Q: The target is a bacterial four helix bundle protein.

Target sequence: MNGGGPTSEKSYAFALKIIEVWKDLQYSKKEYVLSRQLLRFGTSIGANVEEASAGLSRADFAAKLGIASREARETRYWLRLLRDSRYLETTVAGSMLRDCEELIRLLSASVKSLQSSLNVNRRPRPRTRKSGHRQLNT

Starting minibinder: MTKAEELEKEIEKLEKKWEKEMDKLEKEIEKLIKSMGPELSKDDRKKRHKVMEKMLKLHREFDEEIDELEELIEFAREAEEEER

Modelled complex:
Amino acid sequence: MNGGGPTSEKSYAFALKIIEVWKDLQYSKKEYVLSRQLLRFGTSIGANVEEASAGLSRADFAAKLGIASREARETRYWLRLLRDSRYLETTVAGSMLRDCEELIRLLSASVKSLQSSLNVNRRPRPRTRKSGHRQLNT
Amino acid sequence: MTKAEELEKEIEKLEKKWEKEMDKLEKEIEKLIKSMGPELSKDDRKKRHKVMEKMLKLHREFDEEIDELEELIEFAREAEEEER
């Protein structure tokens, strides 16, 4: 019934593009350092969006979307860096950045709306974060 | 100020330090790319790779320090809640 909507569909499509870019970086460009970060954070956006849909409470839903939002911003940073270091060609990077920016906008709006209704003023950190380390991320 | 709030300020200081160090590396890669011709030599690729390794190392060191502080914050908040 509530099978995902635009954010879920777009984050999944983005993850598939991330995997294709990751393959190119690995096999064509021999880039092994940042490509792992790109894959990790770029595919995790959709995973957290899907987990948010399964959440038991509005607070849990907002937390998962907050994680997805931070991961999208980190993915944007790595994409810019790979473009500016000439590992990714500008047309490929530009397309990926436009998709990533759209995800950031969708996720930020959803998080802001949920935080206002929950009366919670925790700000997502603007930095790259390791997901999966203990339960320190909320 | 609580212990948790003091530790949160330490995270902010650490974030600013990390931003400064990353800015230096970003400028290093920018200079390197400007000096490269349309075809990348083996030396150019080696230099680029080294900067990327420095960036990832710095990012990982930052993440490790942040994770440690966040554990301490969680512990401090739990202790403060038990005092209530």

A: All structures and binding outcomes discussed here are computed predictions, not measurements.

Q: Is it true that p.Met52Leu in the binder would leave binding unaffected?

A: No, predicted binding rises. In the binder's second helix, Met52 rests against target Leu34 and Leu81. Leucine keeps both and adds Tyr87, suggesting that its branched shape suits this hydrophobic patch. The binder shifts, and its Met22 and Ile29 lose their packing against target Tyr77 and Ser85. This becomes the best design so far.

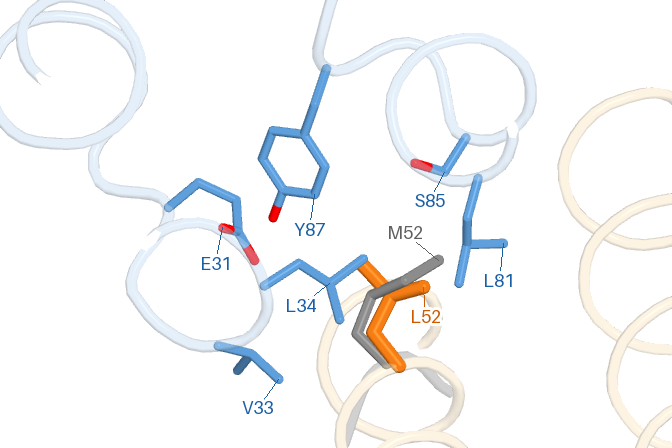
Binder p.Met52Leu, old side chain gray and new orange, with target residues including Leu34, Leu81 and Tyr87 in blue. Only one of the repeated predictions is pictured each time, with dashes for its possible hydrogen bonds; the discussion ignores those that don't recur across predictions.

Q: If p.Leu52Ile/p.Glu71Lys were made on that design, would binding suffer?

A: Yes, predicted binding suffers badly, and no reliable complex emerges. Binder Glu71 has no steady target contact, so suspicion falls on position 52, where isoleucine, branching nearer the backbone, may fit target Leu34, Leu81 and Tyr87 poorly.

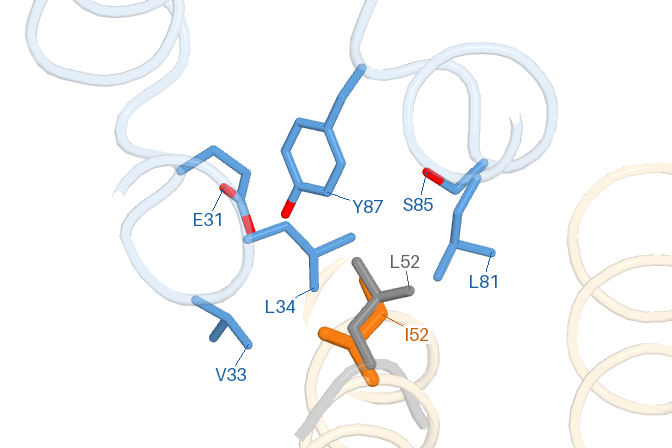
p.Leu52Ile overlaid on the earlier pose, with target Leu34, Leu81 and Tyr87.

Q: Up, down, or flat: how does p.Glu26Leu/p.Arg48Glu/p.Glu74His affect binding?

A: Far down in the prediction, with no dependable placement. Beforehand, binder Glu26 hydrogen-bonds to target Tyr77, and binder Glu74 only grazes the target. Binder Arg48 bonds to the backbone of target Ser85 and lies against Tyr87. Glutamate cannot donate that hydrogen bond, a plausible cause, though not an isolated one.

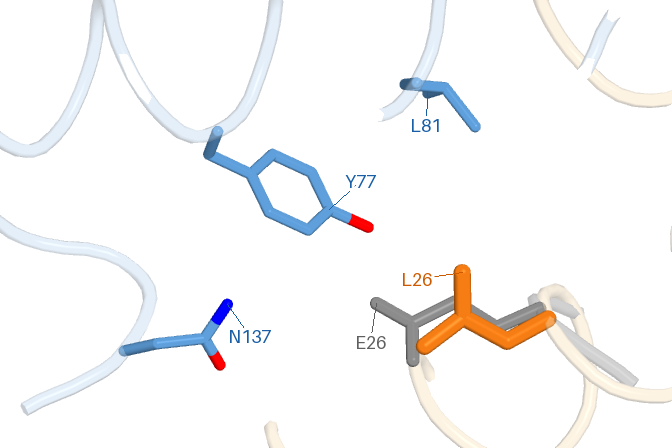
p.Glu26Leu overlaid on the earlier pose, with target Tyr77 and Leu81.

Q: Would p.Met36Glu/p.Glu70Gln leave binding unaffected?

A: No, predicted binding drops sharply, and the pose becomes uncertain. The mutations put a charge where binder Met36 leans on target Arg86, and remove the charge that pairs binder Glu70 with target Arg129. Either could contribute.

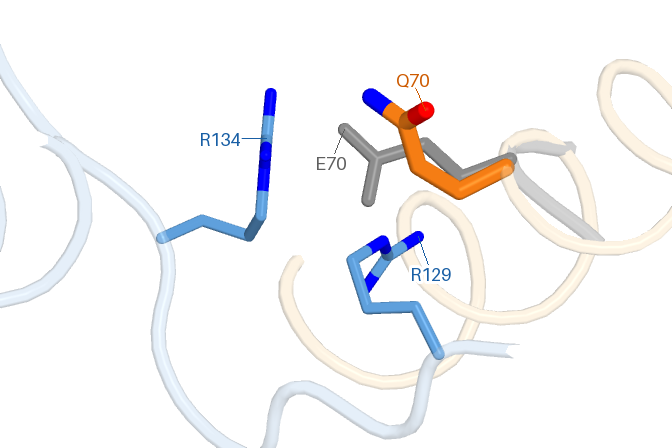
p.Glu70Gln overlaid on the earlier pose, with target Arg129 and Arg134.

Q: Would binding suffer with p.Leu52Phe/p.Glu70Ala?

A: Yes, it is predicted to suffer greatly, with no convincing arrangement. Alanine cannot form the salt bridge to target Arg129, and phenylalanine may be too bulky for the space among target Leu34, Leu81 and Tyr87.

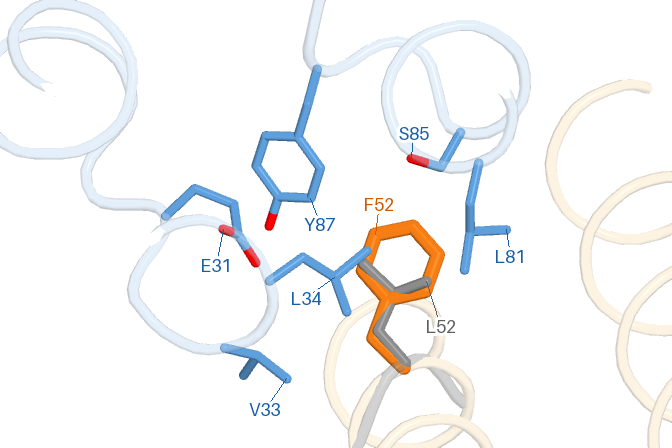
p.Leu52Phe overlaid on the earlier pose, with target Leu34, Leu81 and Tyr87.

Q: Up, down, or flat for p.Glu70Trp alone?

A: Flat, as computed. The binder shifts, trading its salt bridge with target Arg129 for packing against Arg125 and Pro126. That bridge therefore seems replaceable, which hints that binder positions 36 and 52 matter more in the previous two losses. The tryptophan is not kept.

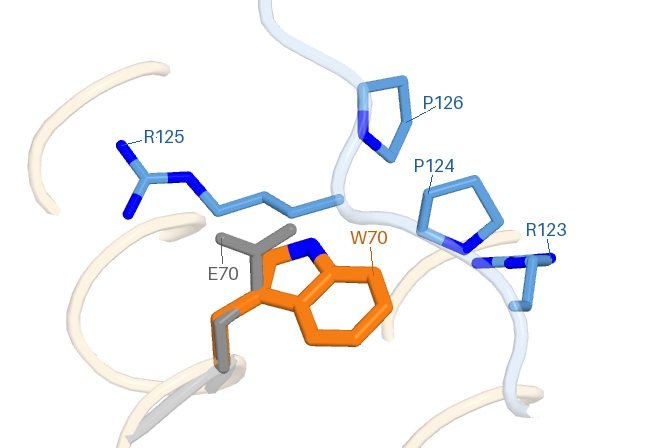
p.Glu70Trp with target Arg125 and Pro126, the old binder overlaid on the new pose.

Q: Is it true that p.Ile29Leu/p.Ile33Val would leave binding unchanged?

A: No, predicted binding rises. Both sit in the binder's first helix. Leu29 settles against target Ser85, which isoleucine only brushes, while the smaller binder Val33 retains target Ser85 and Arg86. As the pose adjusts, binder Arg77 gains target Arg122 and binder Leu52 loses target Leu81. A closer fit around Ser85 may explain the gain, and both mutations carry forward.

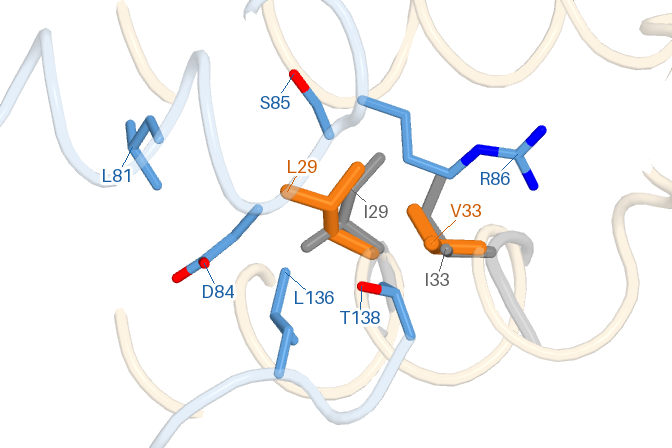
p.Ile29Leu/p.Ile33Val with target Ser85 and Arg86, the old binder overlaid on the new pose.

Q: If p.Met55Ala were made, would binding suffer?

A: Yes, modelled binding suffers. Binder Met55 covers target Leu81, which alanine scarcely reaches, so lost hydrophobic packing is a likely cost. The binder also moves: its Met22 and Leu29 gain target Tyr77 and Asp84, but its Met36 loses a backbone hydrogen bond to target Arg86, and its Arg77 leaves target Arg122.

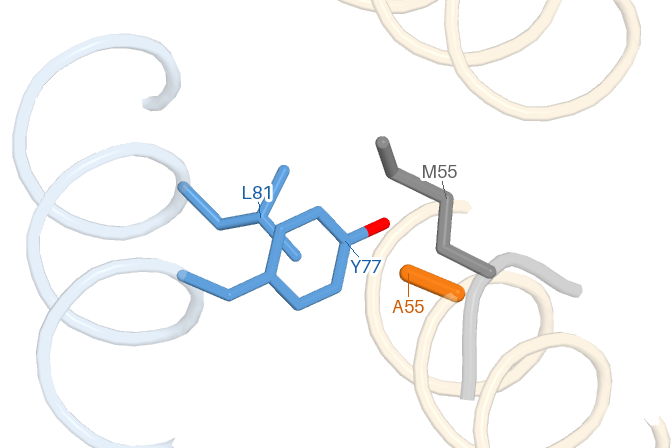
p.Met55Ala with target Tyr77 and Leu81, the old binder overlaid on the new pose.

Q: Up, down, or flat for p.Glu15Arg/p.Glu19Tyr/p.Leu56Val?

A: Steeply down, by prediction. Binder positions 15 and 19 lose faint contacts with the target's Arg127 to Lys130 stretch, while Val56 keeps leucine's partners, target Val33, Gln37 and Trp78. The pose shifts and binder Arg77 leaves target Arg122, but these small changes hardly explain so large a drop.

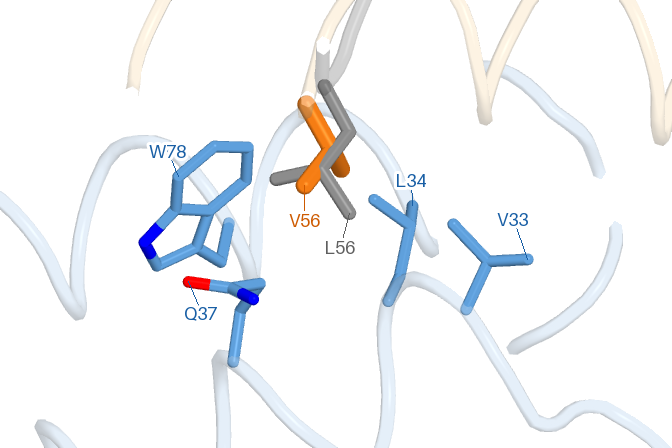
p.Leu56Val with target Val33, Gln37 and Trp78.

Q: Would p.Met22Gln/p.Leu40Met/p.Met55Ala/p.Leu56Val leave binding unaffected?

A: No, computed binding rises, and all four join the best design so far. Binder Gln22 and loop residue Met40 turn glancing contacts into packing against target Tyr77 and Arg86, respectively. Ala55 largely gives up target Leu81, and Val56 keeps the same partners. In the shifted pose, binder Leu29 reaches Leu81, binder Glu26 swaps its hydrogen bond to Tyr77 for a salt bridge with target Arg80 while nearing Asp84, and binder Met36 loosens from Arg86. Since Ala55 alone is unfavorable, its companions apparently compensate.

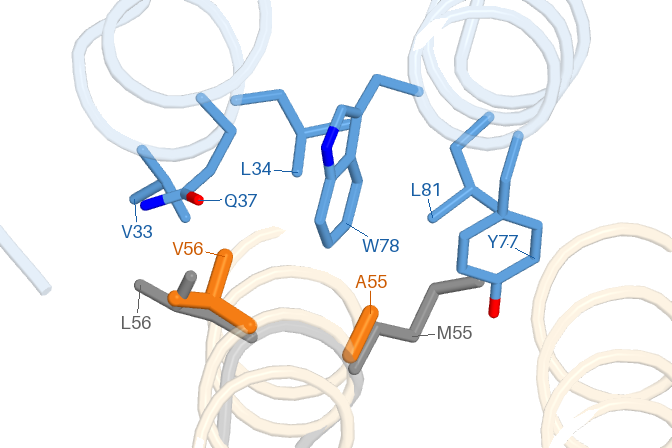
p.Met55Ala/p.Leu56Val with target Val33, Gln37, Trp78 and Leu81, the old binder overlaid on the new pose.

Q: Would binding suffer with p.Arg60Asn/p.Asp67Asn?

A: No, it is expected to hold steady. Neither second-helix position engages the target consistently, before or after, although a shift separates binder Val56 from target Val33. The mutations are not kept.

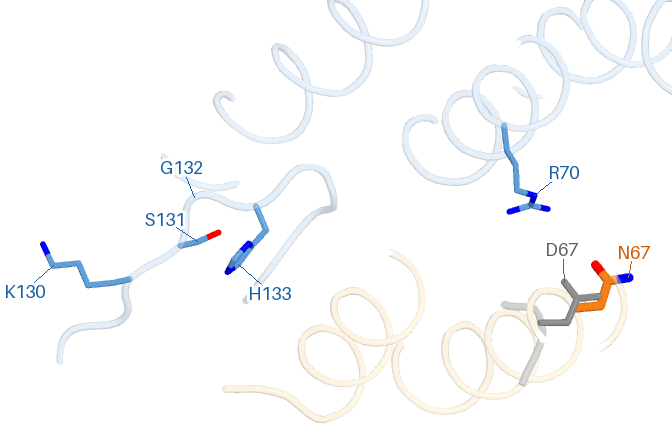
p.Asp67Asn with target Arg70, Lys130 and His133.

Q: Up, down, or flat for p.Leu29His/p.Ala55Gln/p.Glu74Leu?

A: Far down in the prediction, without a trustworthy pose. Binder Leu29 nestles against target Leu81, Asp84 and Ser85, and binder Ala55 sits just off target Tyr77, Trp78 and Leu81. Polar replacements may suit this largely hydrophobic surface poorly. Binder Glu74 has only a marginal contact, with target Arg127, to lose.

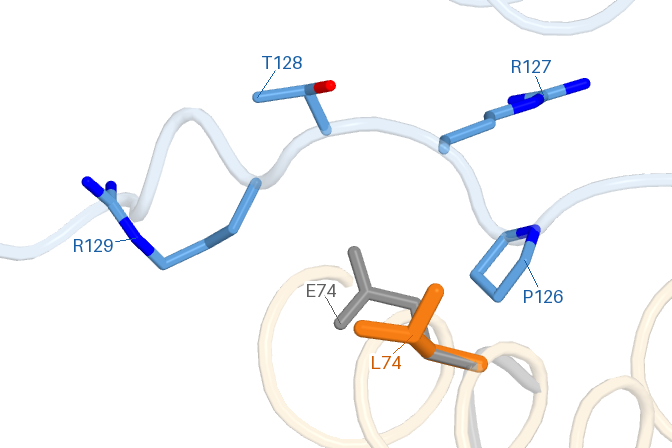
p.Glu74Leu overlaid on the earlier pose, with target Pro126 through Arg129.

Q: Is it true that p.Trp18Tyr/p.Leu29Phe/p.Glu70Met/p.Glu74Asp would leave binding unaffected?

A: No, predicted binding falls a long way. Binder Phe29 keeps leucine's partners, but the pose shifts and binder positions 18, 70 and 74 disengage. That removes tryptophan's packing against target Glu74 and the salt bridges to target Arg70 and Arg127, losses that may add up.

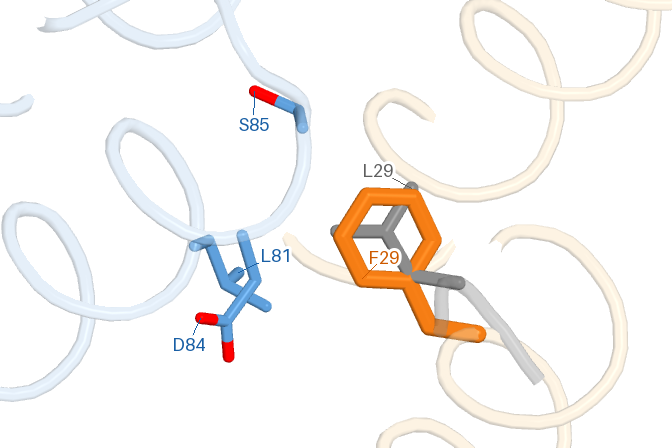
p.Leu29Phe with target Leu81, Asp84 and Ser85.

Q: If p.Gln22Leu/p.Arg77Asp were made, would binding suffer?

A: Yes, it is predicted to suffer. Binder Leu22 still lies against target Tyr77 and even adds a backbone hydrogen bond. Binder position 77 merely exchanges light contact with target Pro124 and Arg125 for Pro126. The contacts do not explain this decline.

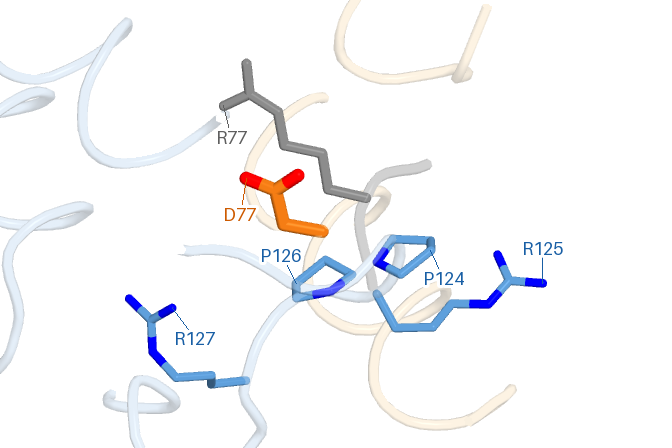
p.Arg77Asp with target Pro124, Arg125 and Pro126.

Q: Up, down, or flat for p.Met36Glu/p.His49Val/p.His59Ser?

A: Sharply down, as modelled. Binder His59 fits against target Phe41, Glu74 and Trp78 and hydrogen-bonds to that glutamate, whereas serine retains only Trp78. Binder positions 36 and 40 lose target Arg86, and position 49 still skims target Val33, which binder Val56 leaves. New contacts, including a salt bridge from binder Asp67 to target Arg70, do not make up for this. Losing histidine probably matters, though Glu36 also appears in an earlier large drop.

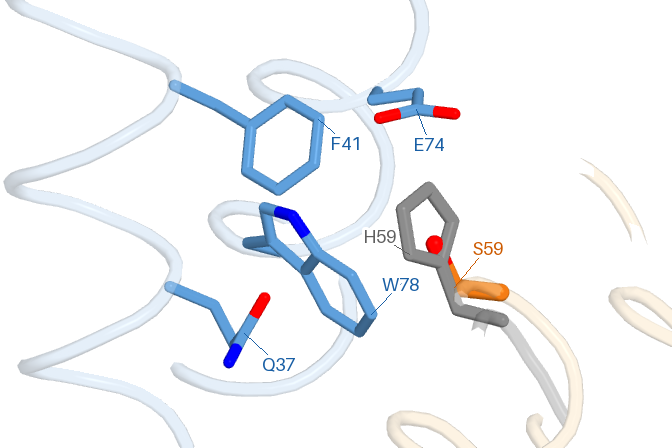
p.His59Ser with target Phe41, Glu74 and Trp78.

Q: Would p.Glu15Arg/p.Leu29Tyr/p.Glu30Met/p.Arg48Lys leave binding unaffected?

A: No, predicted binding drops heavily, and the binder has no reliable placement. Met30 removes a negative charge near target Asp84, but Arg15 puts a positive one near target Arg70 and Arg73. Tyrosine may crowd target Leu81 and Ser85, and lysine may miss arginine's hydrogen bonds to target Ser85 and Tyr87. These effects cannot be separated.

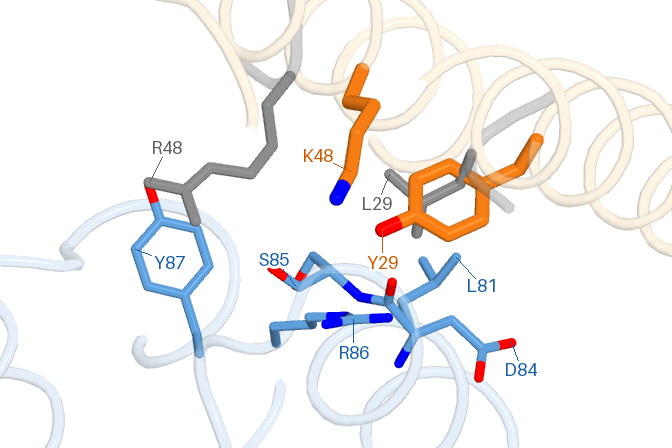
p.Leu29Tyr/p.Arg48Lys overlaid on the earlier pose, with target Leu81, Ser85 and Tyr87.

Q: Would binding suffer with p.Met40Asp/p.Glu70Gln?

A: Yes, severely in the prediction. Binder Asp40 loses methionine's contact with target Arg86 despite its complementary charge. Binder Gln70 gives up salt bridges to target Arg70 and Arg127, only grazing the former, and the pose moves. Weakening two separate anchors is a plausible cause.

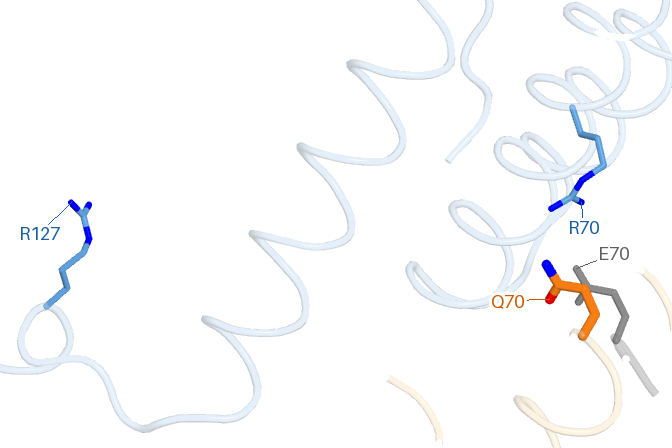
p.Glu70Gln with target Arg70 and Arg127.

Q: Up, down, or flat for p.Glu26Leu/p.Leu29Val/p.Glu81Asp?

A: Up, by prediction, and all three carry forward. Binder Leu26 forfeits the salt bridge to target Arg80 but keeps packing against it and Tyr77, adds Leu81, and removes a like charge beside Asp84. The smaller binder Val29 releases Leu81 while retaining target Asp84 and Ser85, and binder position 81 stays out of contact. Binder Trp18 also gains target Tyr77, and binder Glu30 no longer sits close to Asp84. Better hydrophobic coverage with less repulsion may explain the gain. Leu26 is evidently tolerated here, strengthening the suspicion against its earlier companion, p.Arg48Glu.

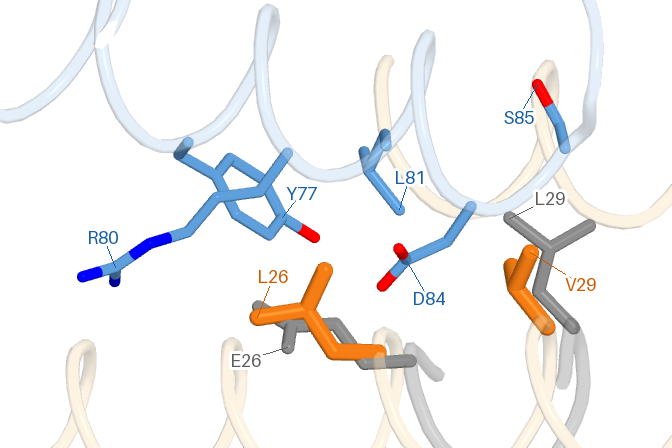
p.Glu26Leu/p.Leu29Val with target Tyr77, Arg80, Leu81, Asp84 and Ser85.

Q: Is it true that p.Glu15Arg/p.Val29Leu would leave binding unaffected?

A: No, computed binding drops. Binder Glu15 now forms a salt bridge with target Arg70, and arginine replaces it with a like charge near target Arg73, probably a penalty. Binder Leu29 regains target Leu81, while in the shifted pose binder Val33 loses target Ser85 and binder Trp18 gains target Glu74.

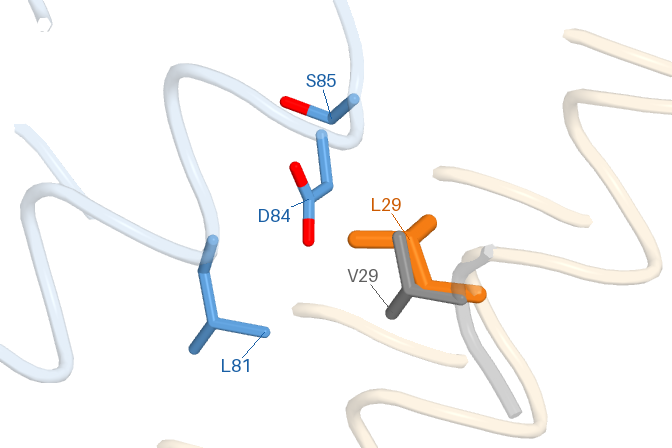
p.Val29Leu with target Leu81, Asp84 and Ser85.

Q: Which design is best overall?

A: The one produced by p.Glu26Leu/p.Leu29Val/p.Glu81Asp, which also carries Gln22, Val33, Met40, Leu52, Ala55 and Val56. It is predicted to bind far better than the starting design, with a confidently modelled interface.

Final sequence: MTKAEELEKEIEKLEKKWEKEQDKLLKEVEKLVKSMGPEMSKDDRKKRHKVLEKAVKLHREFDEEIDELEELIEFAREAEDEER

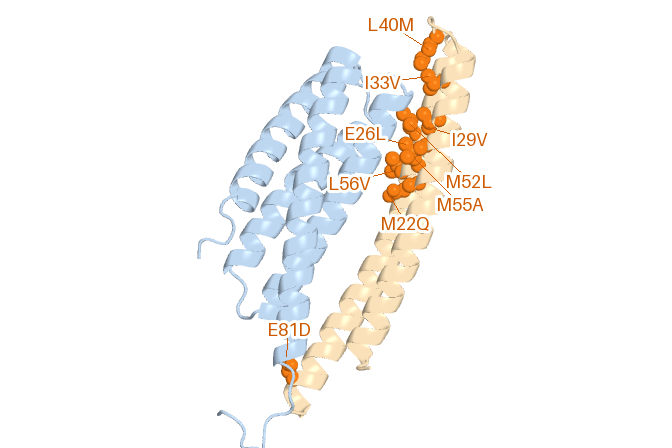
The final complex, target pale blue and binder pale orange, with side chains that differ from the start as orange spheres.

Q: What does this target want from a binder?

A: The predictions favor moderately sized aliphatic side chains over target Leu34, Tyr77, Leu81, Ser85 and Tyr87: leucine at binder positions 26 and 52, and valine at 29 and 33. Around these, binder Trp18 and Gln22 meet target Tyr77, binder Met40 meets target Arg86, and binder Val56 meets target Val33, Gln37 and Trp78.

They also favor polar residues that both pack and hydrogen-bond: binder Arg48 at target Ser85 and Tyr87, and binder His59 at target Glu74, beside Phe41 and Trp78. Acidic side chains complete the interface, with binder Glu15 and Glu70 facing target Arg70 and binder Asp63 facing target Arg40.

On the binder, the predictions discourage isoleucine or phenylalanine at 52, rings at 29, arginine at 15, acids at 36 or 40, and replacing Arg48 or His59. These warnings come from combined mutations, so each is an inference, and Ala55 shows that a change unfavorable alone can still belong to a better predicted design.